# Mutating a minibinder against a Rubinisphaera TolC family protein

The target was a TolC family protein from Rubinisphaera.

Target sequence: MNAHFQIACLLFFGLAGTAVEAEEEASKRLRHLLVEKHETLQTISKQVIQAFQTGKASFEQVYRAKQAVLNSELALTEDMQARIEILEQHVALAKQFEENTARSFQLGETTQDAVLKARLDRLDAEISLVKAQHQLRD

Starting binder sequence: SKSIREKLDELEEEIDDAVDEFEKKKASKAARRRLSSLRRYLKSVKRAYFKFEQKFGDGDDDDDDESEEILKKFEAAADLIKDQLEILLED

The two are predicted to dock like this:
């Protein structure tokens, strides 16, 4: 191995090491931001539930706050089995919201548009769960 | 299967228990008013259901379409009250 080849190899391995370190640092920053977002949404959810308990927030606002917490937890979760468990909670929450909205519509307290939107939320949650379950089989 | 009357009676008991619990834990004035408002709404629903029973309960046939539609509305109201109560009791 001549000196030019040894110098080229050293420069190549040094550059590859720097790229890996940059990717690891970016991943750490992303995870830190996602953790802070999740903790912030947990705090918001508690405040929205308290607002509902004092007549200052709606059932939909509680649903949206709980949904946002589940979305942020999913963003932090890489294990497919753990992701499926979170997606099952998404489906259960979306079903409860659709049922509540449909009952409100039956009583004349909301619109058909609201029911159809809640149905889309439930369908989106179920599609995501089925996709994740299919990926686990692979 | 539970009748609508049984659902309404059970909800009243649950709400009365919640009122007692809020008093013991010294819940805020706003929280007590919110629960009291839900309790008044349930009582209004129960009164309406009692009148419905008197009007349509004399017949031998309770299957007509009008009676069934009204019963669905009472069931929806009961289920909505339960959904709200569950959130009022969180944390």
């Amino acid at each position: 191995m001549n000196a030019h080849f040894q110098i080229a190899c050293l420069l190549f391995f040094g550059l590859a090491g720097t790229a890996v370190e940059a990717e690891e640092e970016a991943s750490k920053r992303l995870r830190h931001l996602l953790v802070e977002k999740h903790e912030t949404l947990q705090t918001i959810s508690k405040q929205v539930i308290q607002a509902f308990q004092t007549g200052k927030a709606s059932f939909e606002q509680v649903y949206r706050a709980k949904q946002a917490v589940l979305n942020s937890e999913l963003a932090l979760t890489e294990d497919m089995q753990a992701r499926i468990e979170i997606l099952e909670q998404h489906v259960a929450l979306a079903k409860q919201f659709e049922e509540n909205t449909a009952r409100s519509f039956q009583l004349g307290e909301t619109t058909q548009d609201a029911v159809l939107k809640a149905r889309l939320d439930r369908l989106d949650a179920e599609i995501s769960l089925v996709k994740a379950q299919h990926q686990l089989r692979d | 299967s539970k009748s609508i009357r049984e659902k309404l009676d059970e909800l009243e008991e649950e709400i009365d228990d919640a009122v007692d619990e809020f008093e013991k834990k010294k819940a805020s004035k706003a929280a007590r008013r919110r629960l009291s408002s839900l309790r008044r709404y349930l009582k209004s629903v129960k009164r309406a259901y009692f009148k419905f029973e008197q009007k349509f309960g004399d017949g031998d046939d309770d299957d007509d379409d009008e009676s069934e539609e009204i019963l669905k509305k009472f069931e929806a109201a009961a289920d909505l009250i339960k959904d709200q109560l569950e959130i009022l009791l969180e944390d």

All structures and outcomes here were computed, and none was measured in an experiment.

## 1. L80→I

The mutation L80→I, in binder helix 3, made binding less likely by the model. Leucine had rested against target N100, R103 and L107, whereas isoleucine kept only R103. Branching closer to the backbone may have shortened its reach in this setting. The starting design remained the parent.

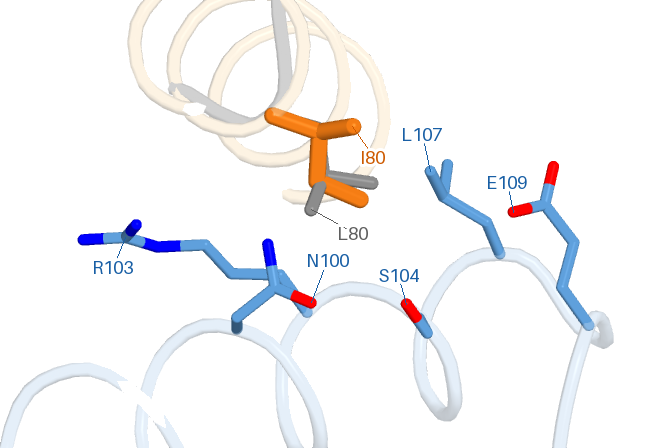
L80→I, with the old side chain in gray, the new one in orange, and target N100, R103, S104, L107 and E109 in blue. Throughout, dashed lines are the polar contacts of just the one model drawn; the text counts only contacts that most of the models share.

## 2. A31→S

With A31→S in helix 2, the variant was predicted to be far less likely to bind and was dropped. Alanine had only grazed target Q53 and T54, yet the serine variant could not be placed reliably on the target. Such faint contacts did not explain so large an effect.

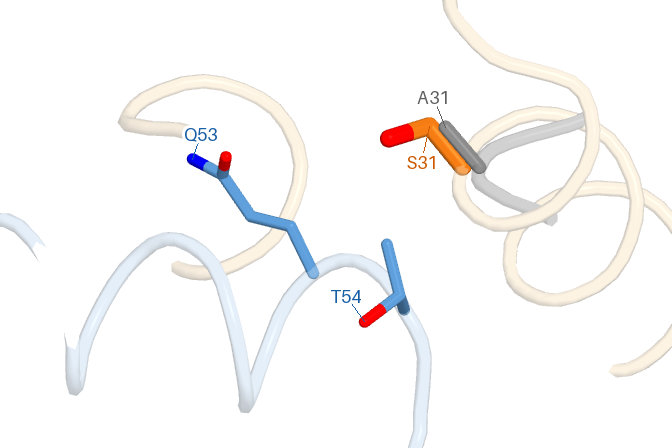
A31→S overlaid on the parent's pose, beside target Q53 and T54.

## 3. L80→I and L88→M

Pairing L80→I with L88→M in helix 3 sharply lowered the modelled chance of binding. In the parent, L80 had met target N100, R103 and L107, and L88 had met F52 and Q53. The variant had no dependable binding position, so its contacts could not be compared, and it was discarded.

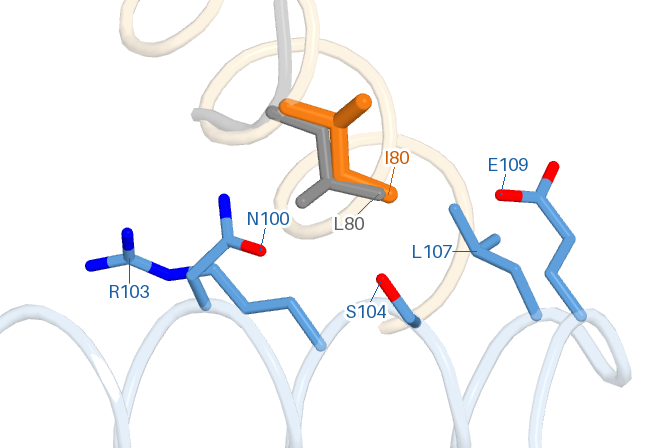
L80→I overlaid on the parent's pose, near target N100, R103 and L107.

## 4. Q84→F and L88→M

Together, Q84→F and L88→M in helix 3 made the design more likely to bind, by the model. Phenylalanine lay against target F52 as glutamine had, plausibly giving that aromatic ring a better nonpolar partner. Methionine kept leucine's contacts with target F52 and Q53 and added a backbone hydrogen bond with Q53. Binder R34 also gained a hydrogen bond to the backbone of target F52 and a contact with G55. Neither mutation could be credited alone, and both were carried into the new parent.

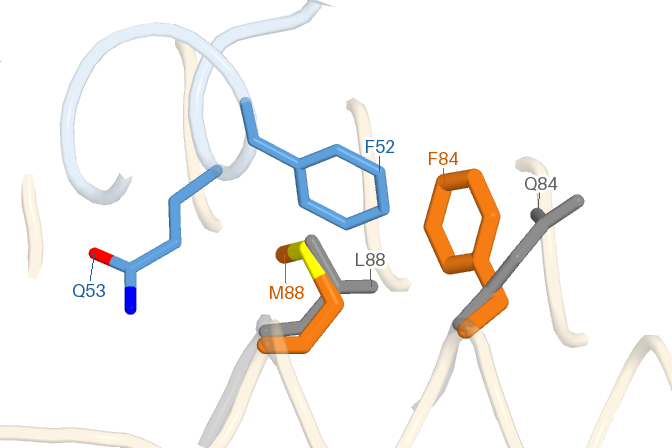
Q84→F and L88→M beside target F52 and Q53.

## 5. S3→T and F84→A

The variant carrying S3→T and F84→A was far less likely to bind in the prediction and was not kept. S3, in a loop, had made no lasting target contact, while F84 had leaned on target F52. No reliable complex emerged. Losing the ring was the likelier cause, though it was not tested separately.

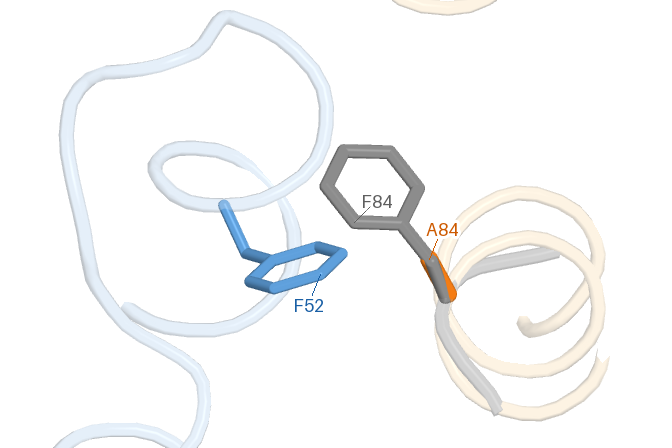
F84→A overlaid on the parent's pose, next to target F52.

## 6. D83→G and I87→Y

Introducing D83→G and I87→Y into helix 3 left binding much less likely, according to the model. D83 had formed a hydrogen bond with target N100 and a salt bridge with R103, and I87 had nestled among target F52, F59 and V62. The variant could not be positioned with confidence and was dropped. Glycine removed the carboxylate and tyrosine may have crowded the hydrophobic patch, so either could have been responsible.

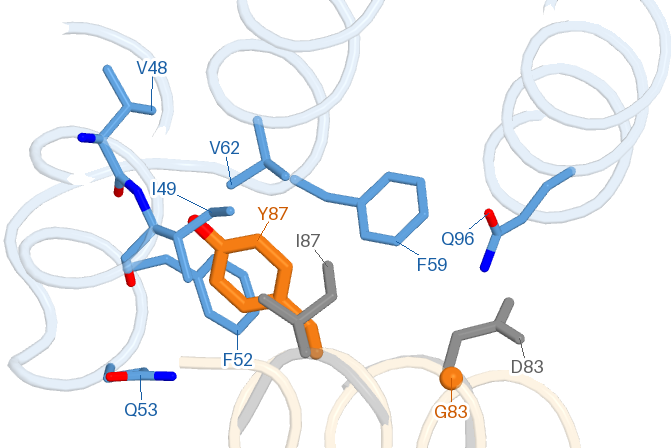
D83→G and I87→Y overlaid on the parent's pose, with target residues including F52, F59 and V62.

## 7. R34→K

By the model, R34→K in helix 2 made the design far less likely to bind. Arginine had hydrogen-bonded to the backbone of target F52 and touched T54 and G55, but lysine held no persistent contact. Both are positively charged, so arginine's longer reach and broad guanidinium group probably mattered. The parent kept R34.

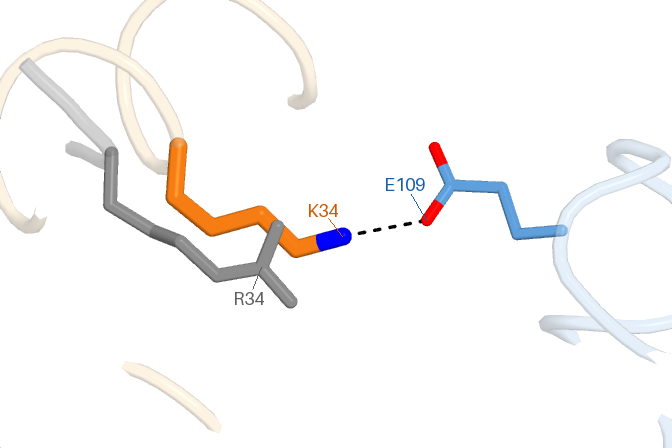
R34→K near target E109, with the parent overlaid on the variant's pose.

## 8. D79→G

D79→G in helix 3 raised the predicted likelihood of binding. Aspartate had lain against target R103 and formed a salt bridge with it, while glycine hardly reached it. The contacts did not explain the gain, especially as glycine usually weakens a helix, although binder D83 still offered R103 a charged partner. This variant became the parent, carrying G79, F84 and M88.

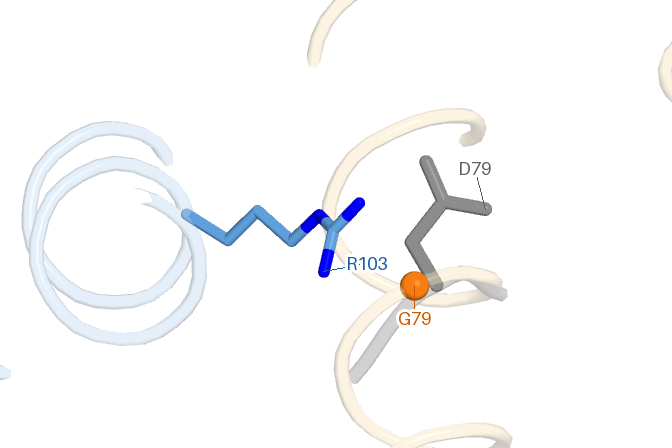
D79→G beside target R103.

## 9. R34→K and I87→V

Binding became far less likely in the model when R34→K was combined with I87→V. Valine preserved isoleucine's contacts, but lysine gave up target Q53 and G55 and only brushed E109. Binder A30 left target T54, while binder S28, Y41 and E86 picked up target Q53, L107 and Q96, respectively. This suggested a shifted binder, with lysine the main suspect given variant 7. Neither mutation was kept.

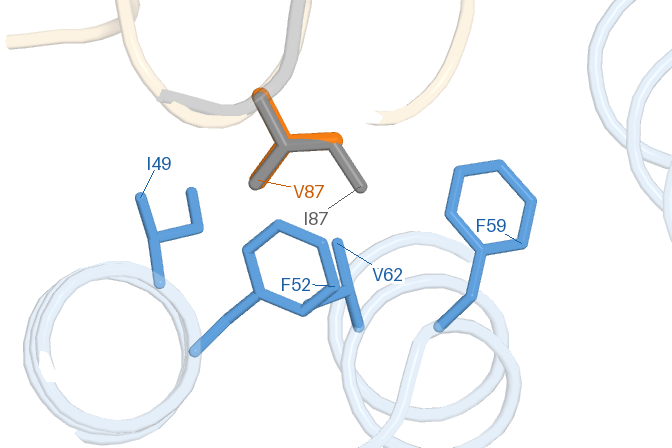
I87→V among target I49, F52, F59 and V62.

## 10. E69→D and E86→D

Shortening two helix 3 acids, E69→D and E86→D, left the design about as likely to bind by the model. Position 69 skimmed target Q106 before and after, and position 86 had no stable contact either way. Both kept their charge and apparently had little to lose. The parent stayed.

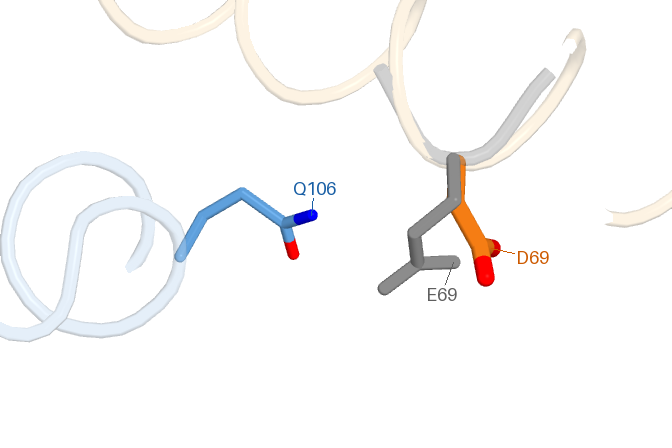
E69→D near target Q106.

## 11. K72→Q and L80→I

The computed likelihood of binding hardly moved with K72→Q and L80→I in helix 3. Glutamine, like lysine, only grazed target Q106. Isoleucine stayed on target R103 and exchanged N100 for S104, possibly an even trade. The pair was not carried forward.

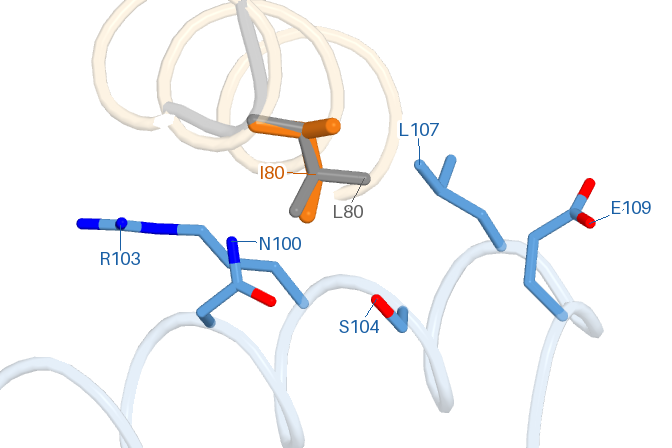
L80→I with target N100, R103, S104 and L107.

## 12. R34→K

Tried alone on the current parent, R34→K again made predicted binding far less likely and was rejected. Arginine's contacts with target Q53 and G55 vanished, and lysine formed no lasting replacements. Binder A30 lost target T54, and binder M88 lost its backbone hydrogen bond with Q53. Binder S28, Y41 and E86 gained the same contacts as in variant 9, so lysine alone sufficed for that rearrangement.

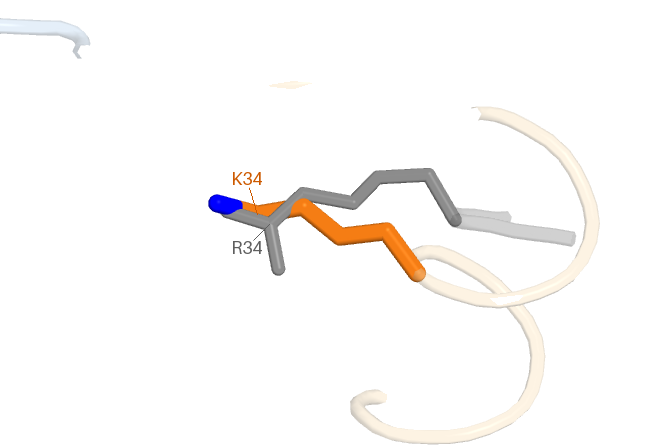
R34→K, with the parent overlaid on the variant's pose and no target residue near enough to draw.

## 13. L80→I

On its own, L80→I now gave a variant about as likely to bind as the parent, by the model. Both side chains met target N100 and R103, although binder K73 lost its contact with target L107. Unlike in variant 1, the parent's leucine had no L107 contact to give up, which may explain the milder result. Leucine was retained.

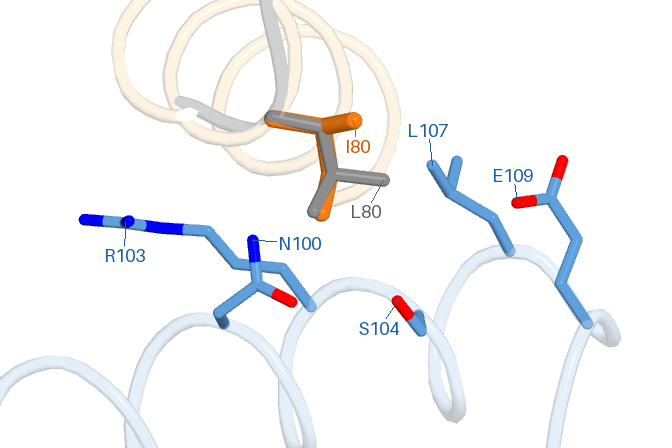
L80→I beside target N100, R103, S104 and L107.

## 14. A76→Q

The model judged A76→Q, in helix 3, less likely to bind. Glutamine touched the same target residues as alanine: R103, Q106 and L107. The contacts thus gave no clear reason, but a larger polar group may have fitted poorly here without a new hydrogen bond to compensate. Alanine stayed.

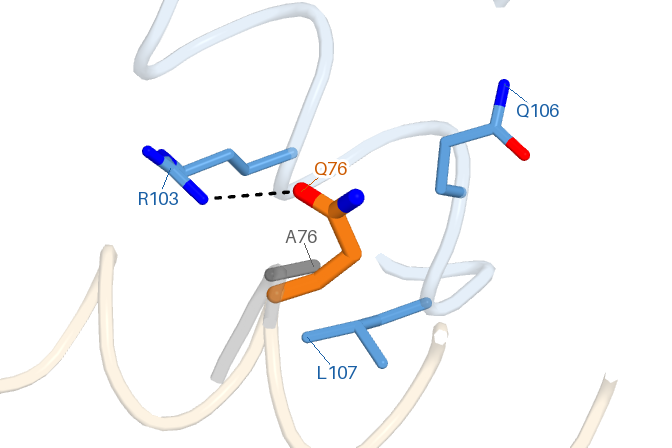
A76→Q against target R103, Q106 and L107.

## 15. A31→S and I87→V

Combining A31→S with I87→V made no appreciable difference to the modelled chance of binding. Serine, like alanine, lightly touched target Q53 and T54, and valine held all of isoleucine's contacts. The penalty for serine in variant 2 therefore seemed to depend on the surrounding sequence. The parent was unchanged.

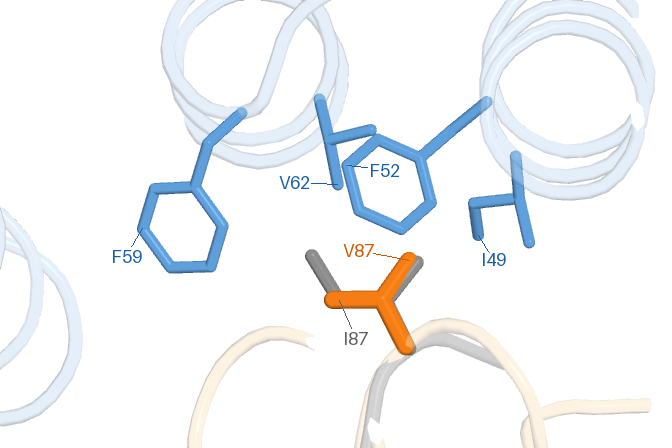
I87→V facing target I49, F52, F59 and V62.

## 16. I4→V

After I4→V in helix 1, binding was predicted to be about as likely as before. Neither residue engaged the target steadily, so trimming one carbon presumably left the interface undisturbed. The mutation was not adopted.

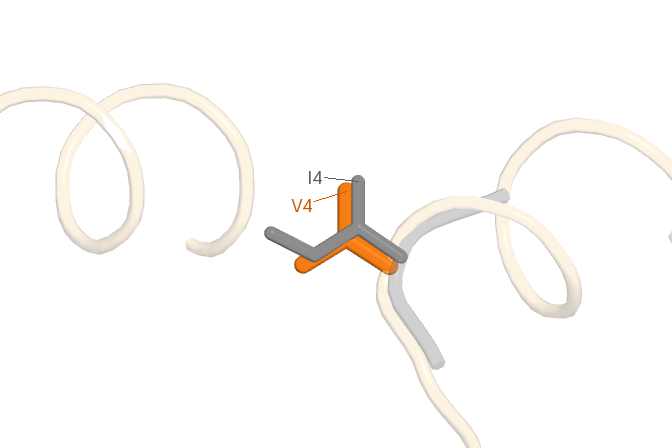
I4→V, with no target residue close enough to show.

## 17. I87→V

I87→V alone left the design roughly as likely to bind in the model. Valine still sat against target F52, F59 and V62 and kept the backbone hydrogen bond with Q53. The patch appeared to accept either branched aliphatic residue, further implicating lysine in variant 9. The parent kept isoleucine.

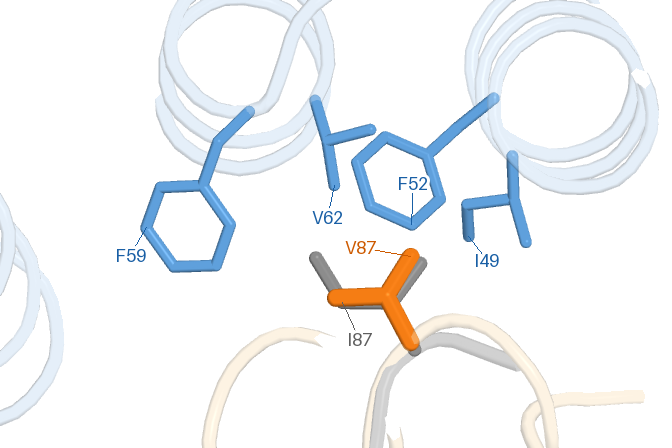
I87→V with target I49, F52, F59 and V62.

## 18. K72→Q

The predicted chance of binding was essentially unchanged by K72→Q alone. Both side chains made only glancing contact with target Q106, suggesting that the positive charge contributed little at this edge. Lysine remained in the parent.

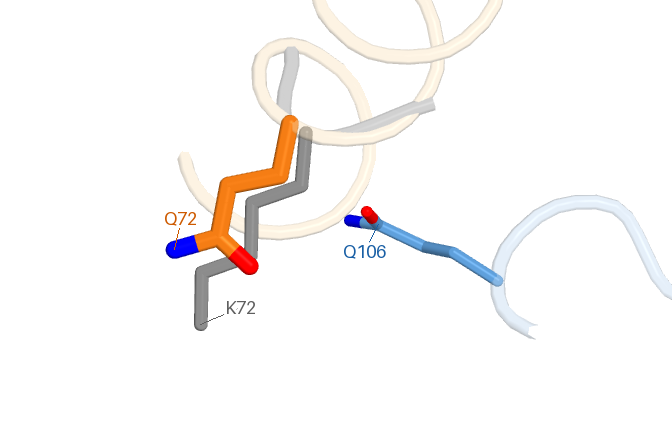
K72→Q near target Q106.

## 19. A77→I and E90→W

With A77→I in helix 3 and E90→W in the terminal loop, the variant was far less likely to bind, by the model. Isoleucine settled against target L107, which alanine had scarcely reached. Tryptophan lay on target K66 and L93 but forfeited glutamate's salt bridge with K66, contact with I49 and backbone hydrogen bond with Q53.

Binder I87 and M88 also lost their backbone hydrogen bonds with target Q53, and binder L80 left target N100. New contacts from binder S28 and A31 to Q53, and from binder D83 to N100, did not compensate. Losing the glutamate may have loosened the binder's end, but the mutations were not separated. Neither was kept.

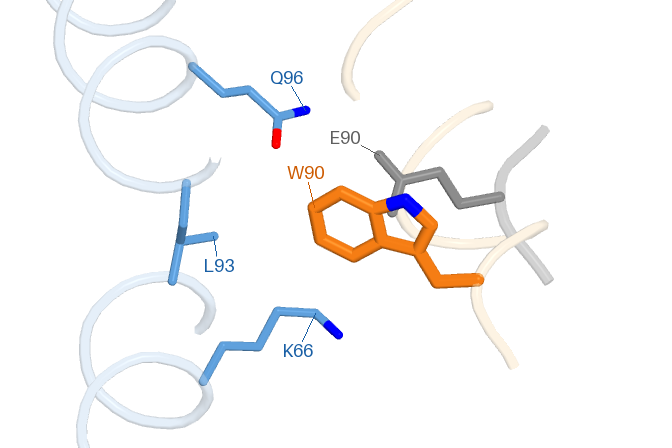
E90→W near target K66, L93 and Q96, with the parent overlaid on the variant's pose.

## The final design and the target's preferences

The best design was variant 8, carrying D79→G, Q84→F and L88→M. Its interface was predicted with confidence, and by the model it was far more likely to bind than the starting design.

Final binder sequence: SKSIREKLDELEEEIDDAVDEFEKKKASKAARRRLSSLRRYLKSVKRAYFKFEQKFGDGDDDDDDESEEILKKFEAAAGLIKDFLEIMLED

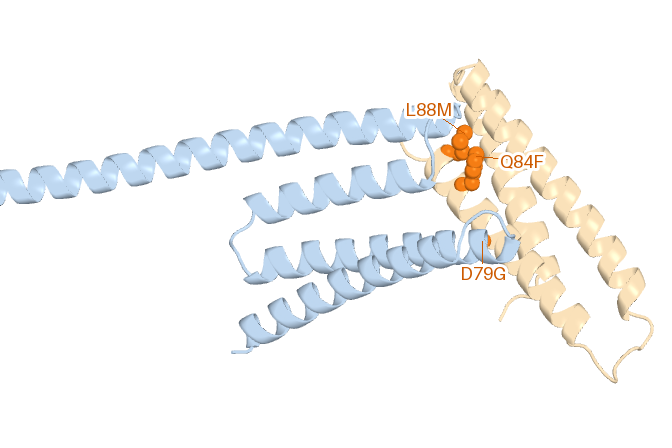
The whole final complex, with the target in pale blue, the binder in pale orange and side chains that differ from the start as orange spheres.

The predictions favored nonpolar side chains around target F52, F59 and V62: phenylalanine at binder position 84 together with methionine at 88, and isoleucine or valine at 87. Beside target Q53 and G55, they consistently preferred arginine to lysine at position 34. Along the target helix from N100 to L107, they favored a small alanine at 76, glycine over aspartate at 79, and leucine at 80, where isoleucine was tolerated only in the final parent. Binder D83 and E90 supplied acidic partners for target R103 and K66, though neither was mutated alone.

The changes to avoid, by the model, were lysine at 34 and glutamine at 76. On the weaker evidence of paired mutations, the predictions also disfavored removing the ring at 84, placing tyrosine at 87, or giving up the acids at 83 and 90.